Target residue E94 stood out at the edge of a largely hydrophobic binding site, forming hydrogen bonds with both S52 and T55 of the binder. The target was a DUF5069 domain-containing protein from Candidatus Saccharibacteria, and the binder was a helical miniprotein of 81 residues. All structures and outcomes described here were computed rather than measured.

Target sequence: MPVLSKTVLANLGINLSDEAFASLSEHFEETLDTRVFDEIAYELSPEQAHELASMRDAGDSEIVQWLQTNVPDFADIVSDEVDILLGEIAENSENIAGNNN

Starting binder: MPLSRRERRRLERREFLKRAGKRYRRLYERFRRRYSDPLEIARELAREAGISPETAALVVAFLIILGYPEGVMSSVVSRGL

Modelled complex:
């Protein structure tokens, strides 16, 4: 089971304040969620969009099951957006880290 | 229907970034099966992908932060809805 912590990042040589770590994590998660949700919304019928919107109080597992049924490529959408974000992170790091080479 | 020159370049850039990121993700999946130490995973990823050790550390850190692969679905569901 993966453990997300500043300790893991420090072992990788990444030293962030608690606030910087939280901000970075939130930014990545929000960016990913927005991109994934936009792709999903584009695929939904009006009936499906209404059904999903009515599930705001549903548990996470119930929502995941709905997505697996109604958006069978959901996992692929998430993987694609993760991959794009990874590419962006790596490109930005290589540009900034010009002094680290 | 023809896309604008700007939109075509934007899509091409996204596809390029996706290919690079996919390679890093697949390398992470491969090396985490052999190594438990994130530093060792990052070192091997840097060598194989031809990126700096610092960049590989960030790639590995990002995937760990998201809880990839299991945690990323939960994050998207919780925050996107």
């Amino acid at each position: 089971m993966p453990v997300l912590s500043k300790t893991v990042l420090a072992n990788l040589g990444i030293n962030l304040s608690d606030e910087a770590f939280a901000s970075l994590s939130e930014h990545f998660e929000e960016t990913l969620d927005t991109r994934v949700f936009d792709e999903i919304a584009y695929e939904l019928s009006p009936e499906q969009a209404h059904e999903l919107a009515s599930m705001r109080d549903a548990g996470d597992s119930e929502i995941v099951q709905w997505l697996q049924t109604n958006v069978p490529d959901f996992a692929d959408i998430v993987s694609d957006e993760v991959d794009i974000l990874l590419g962006e992170i790596a490109e930005n790091s290589e540009n900034i880290a010009g002094n680290n080479n | 229907m023809p896309l604008s020159r700007r939109e075509r370049r934007r899509l091409e850039r996204r596809e390029f970034l996706k290919r690079a990121g996919k390679r890093y993700r697949r390398l992470y999946e491969r090396f985490r099966r052999r190594y438990s130490d994130p530093l060792e995973i990052a070192r091997e990823l840097a060598r194989e992908a031809g990126i700096s050790p610092e960049t590989a550390a960030l790639v590995v850190a990002f995937l760990i932060i998201l809880g990839y692969p299991e945690g990323v679905m939960s994050s998207v569901v919780s925050r996107g809805l």

Binder helix 1 presented basic side chains to an acidic stretch of the target, from D80 to E91. Helix 3 lay against nonpolar target residues including L12, F28, L86 and I89, while helix 4 reached toward target V64, F74 and V78. Each design was compared with its parent, the best design up to that point, and only an improvement replaced that parent.

## Design 1: P38L/L58H

Binder P38, in helix 2, rested against target V8 and L12, and L58, in helix 3, against target I14. With P38L/L58H, predicted affinity fell sharply, and no reliable binding mode emerged. A polar histidine may have suited I14 poorly, or losing proline may have disturbed helix 2.

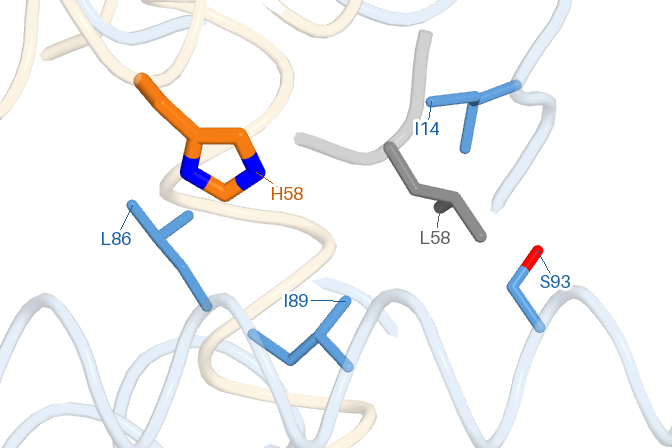
L58H laid onto the parent's pose, with the old side chain gray, the new one orange, and target I14, L86, I89 and S93 blue. Each close-up shows one of several predicted models, with close polar atoms joined by dashes; the text follows the consensus of the predictions, so the two can differ.

## Design 2: I64L

I64L altered a helix 3 residue that touched target L4 and V8. The substitution was favored by the calculation and carried forward. Leucine retained only L4, while binder R25 gained packing against target D83. The local contacts did not explain the gain, although leucine's greater preference for helices may have helped.

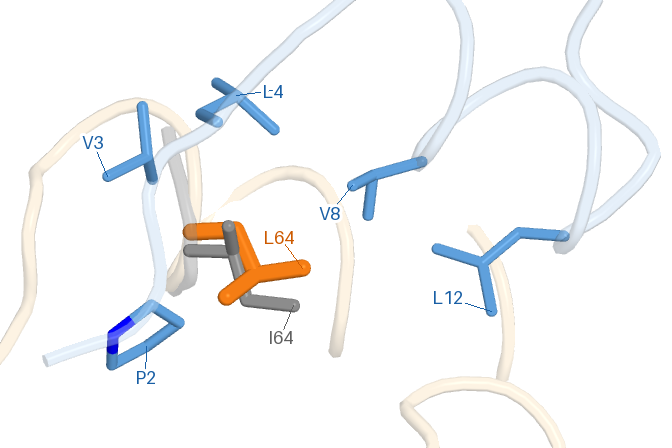
I64L beside target P2, V3, L4, V8 and L12.

## Design 3: R14E/L66Y

In helix 1, R14 formed a salt bridge with target E81 and touched I84; in helix 3, L66 met target E29 and L32. R14E/L66Y outperformed the parent in silico, and both substitutions were kept.

E14 lost the salt bridge and only grazed I84, whereas Y66 packed against target F28 and E29 and hydrogen-bonded to the latter. Binder F62 gained target F21 and L24, though some contacts elsewhere were lost. Tyrosine's ring and hydroxyl plausibly suited this partly polar surface. The charge reversal may also have eased repulsion from target R35, near R14 in the starting complex, so neither substitution could take sole credit.

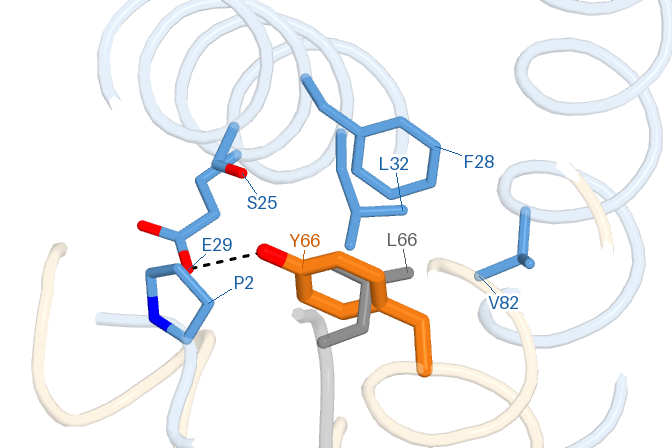
L66Y among target P2, S25, F28, E29, L32 and V82.

## Design 4: G21M

G21M added a long side chain where helix 1 lightly brushed target D83, L86 and G87. It was strongly disfavored by the calculation, and the binder could not be placed with confidence. Glycine probably allowed the two helices to approach more closely than methionine could.

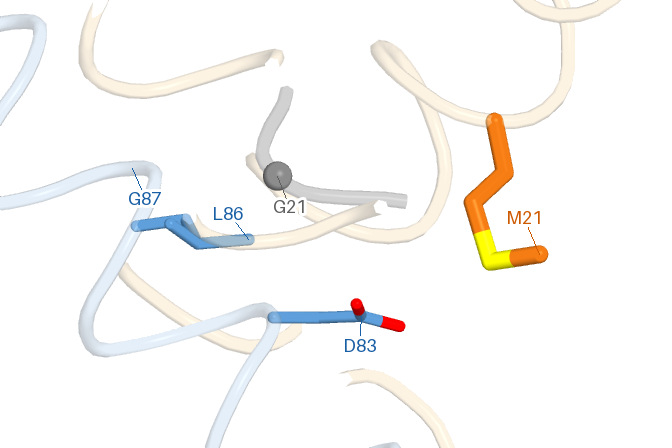
G21M laid onto the parent's pose, opposite target D83, L86 and G87.

## Design 5: E54F/S78N

E54, in helix 3, scarcely reached target S93, while S78, in helix 4, hydrogen-bonded to target D60. E54F/S78N was expected to reduce affinity greatly. The binder shifted, neither new residue held a consistent contact, and binder A57 lost target L12. Loss of the serine hydrogen bond was a plausible cause, but its effect was not isolated.

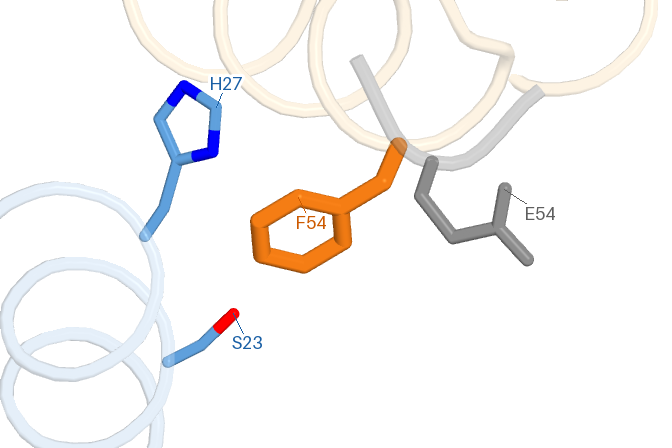
E54F with target S23 and H27, the parent binder laid onto the new pose.

## Design 6: G80F

G80, at the end of helix 4, had no lasting contact with the target. G80F underperformed in silico. The ring reached target F37, I40 and L52, but binder F62 lost target F21, L24 and S25 while gaining V82. Filling one hydrophobic patch may have compromised the fit elsewhere.

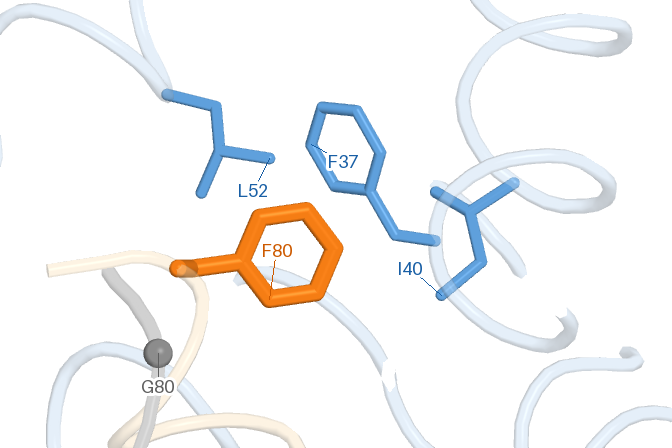
G80F beside target F37, I40 and L52.

## Design 7: M73V/V77I

M73V/V77I changed helix 4, where M73 contacted target F74, A75 and V78, and V77 contacted target D60, I63 and V64. Predicted affinity fell steeply, leaving no dependable model of the complex. Both replacements were hydrophobic, which suggested that shape mattered at one or both positions.

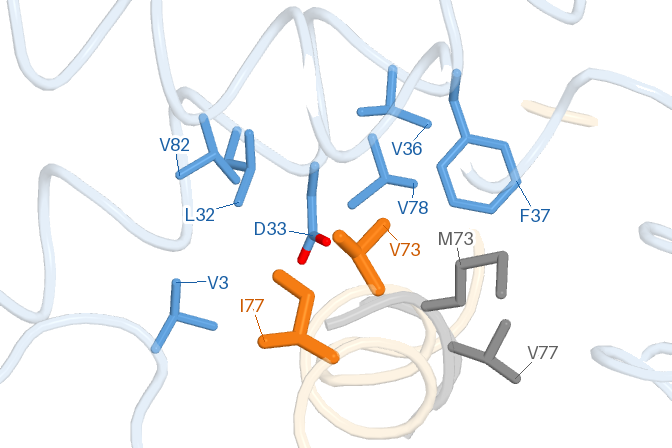
M73V/V77I with target V3, L32, D33, V36, F37, V78 and V82.

## Design 8: F62L

F62 projected from helix 3 into a cluster of target F21, L24, S25, F28 and I89. The calculation heavily disfavored F62L, and the binder's position became uncertain. Leucine was probably too small to span the target helices as the aromatic ring had.

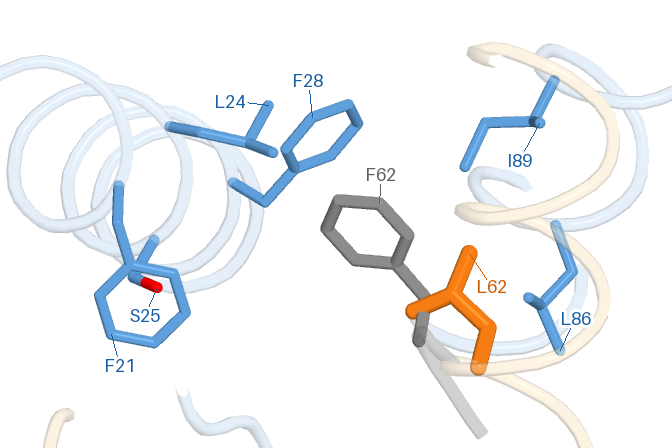
F62L with target F21, L24, S25, F28, L86 and I89.

## Design 9: G21S/V76I

Binder G21 skimmed target D83, L86 and G87, and V76, in helix 4, sat against target L32, D33 and F37. G21S/V76I underperformed by a wide margin in silico and gave no convincing binding mode. Each substitution added little bulk, but either might have crowded a close-fitting surface.

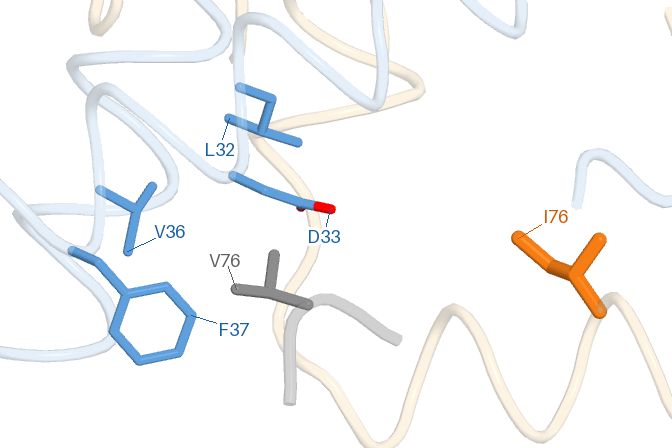
V76I laid onto the parent's pose, near target L32, D33, V36 and F37.

## Design 10: M73E

M73E replaced the helix 4 methionine lying against target F74, A75 and V78. Predicted affinity dropped substantially, and no trustworthy arrangement was found. Burying a carboxylate on this nonpolar patch would likely have stripped it of water without supplying a compensating partner.

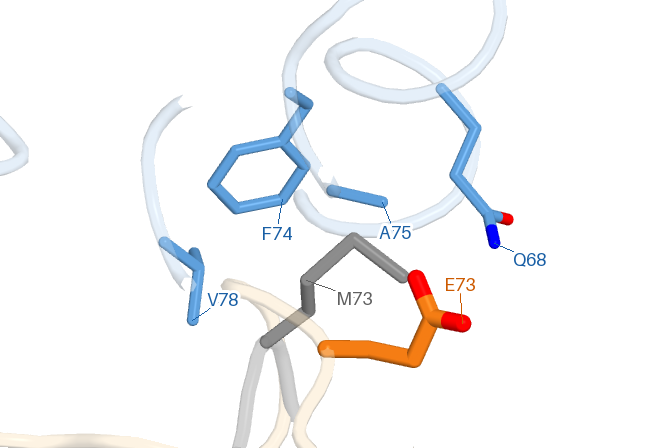
M73E laid onto the parent's pose, near target Q68, F74, A75 and V78.

## Design 11: L17R/K18H

In helix 1, L17 touched target G87, E88 and E91, while K18 met target I84 and formed a salt bridge with D80. L17R/K18H left predicted affinity essentially unchanged and was not retained. R17 formed a salt bridge with target E91 as binder R13 lost its own, and H18 hydrogen-bonded to D80 while still touching I84. The new polar interactions apparently just replaced the old.

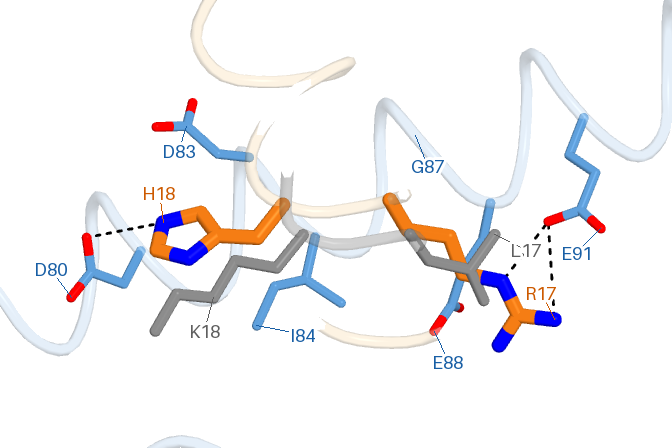
L17R/K18H along target D80, D83, I84, G87, E88 and E91.

## Design 12: V77L

V77L lengthened the helix 4 side chain seated against target D60, I63 and V64. A large reduction in affinity was predicted. The binder moved, L77 made only glancing contact with those residues and target L67, and binder F62 lost target F21, L24 and S25. The extra length seemed to unseat more than its immediate surroundings.

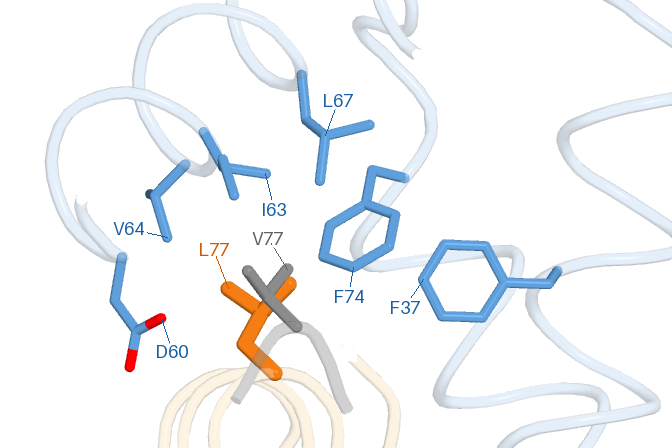
V77L with target F37, D60, I63, V64, L67 and F74.

## Design 13: V59L/F62D

In helix 3, V59 lightly touched target L86 and A90, while F62 occupied the cluster around target F28 and I89. V59L/F62D was strongly disfavored by the calculation, with no well-defined complex. Placing a charged aspartate in that cluster was the likelier cause, given the sensitivity to F62L, although V59L was not tested alone.

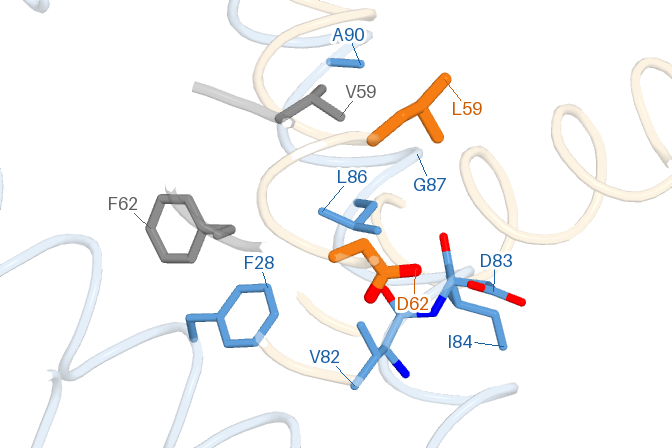
V59L/F62D laid onto the parent's pose, with target residues including F28, V82, L86 and A90.

## Design 14: M73I

M73I placed a branched residue where methionine had met target F74, A75 and V78. The design greatly underperformed in silico, and its contacts could not be assigned reliably. Hydrophobicity alone appeared insufficient; the patch probably required methionine's reach and flexibility.

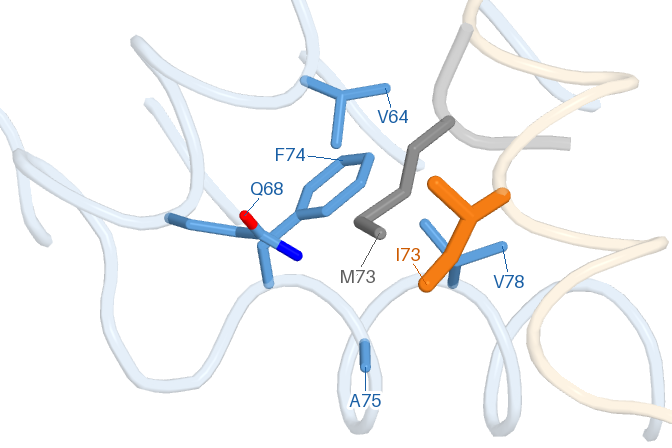
M73I with target V64, Q68, F74, A75 and V78.

## Design 15: I65A

I65A shortened a helix 3 residue that, in the parent, touched target P2 and L4. Predicted affinity rose, and this design became the parent. A65 contacted target V3, and binder L39, A61 and F62 gained target L12, L9 and L86, respectively, while a few other contacts lapsed. A small, helix-favoring residue may have let the target's N-terminal segment settle more comfortably.

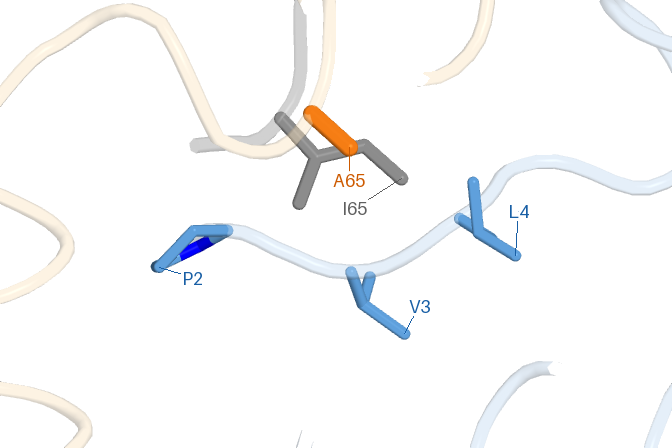
I65A beside target P2, V3 and L4.

## Design 16: G21H/A61L

G21H/A61L enlarged the binder glycine near target D83, L86 and G87, and the helix 3 alanine resting on target L9. The pair was expected to reduce affinity severely, and no credible placement resulted. Crowding at position 21 would fit both earlier substitutions there, but A61L could also have contributed.

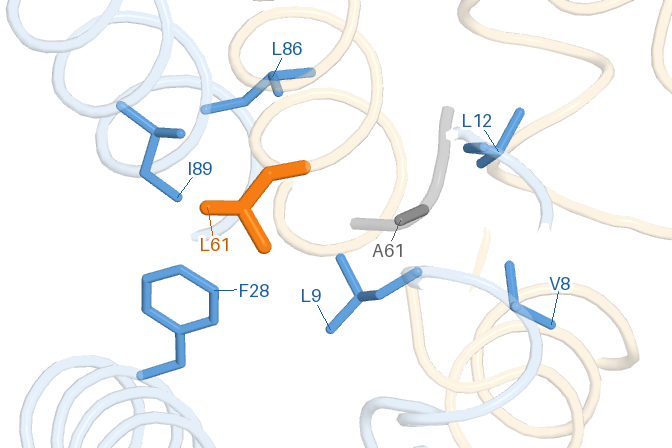
A61L laid onto the parent's pose, among target V8, L9, L12, F28, L86 and I89.

## What the predictions favored

The best overall was design 15, which carried R14E/I64L/I65A/L66Y. It far outperformed the starting binder in silico, and its interface was modelled with confidence.

Final binder: MPLSRRERRRLEREEFLKRAGKRYRRLYERFRRRYSDPLEIARELAREAGISPETAALVVAFLLAYGYPEGVMSSVVSRGL

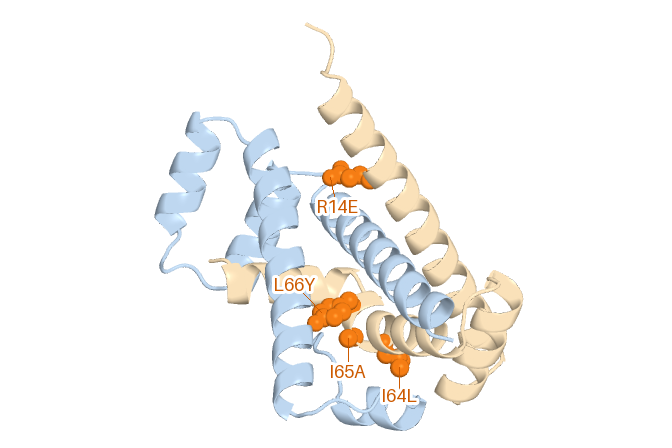
The final complex, with the target pale blue, the binder pale orange, and side chains differing from the start as orange spheres.

The predictions favored a closely fitted hydrophobic interface, carried by binder F62 against target F28, L86 and I89, flexible M73 against target F74 and V78, and compact V77 against target I63 and V64. Near the target's N-terminus, they preferred leucine at binder position 64 and alanine at 65. Y66 and E14 were supported only as a pair.

Polar contacts surrounded this core. Binder R13, K18, R25 and R79 paired with target E91, D80, D83 and D33, respectively, while S52 and T55 hydrogen-bonded to target E94, and S78 to target D60. Their individual contributions were not isolated.

The calculations argued against shrinking binder F62, introducing charge or branching at M73, lengthening V77, or adding bulk at G21 or G80. They favored a binder whose nonpolar side chains matched the available space, with glycine kept where the helices passed close together.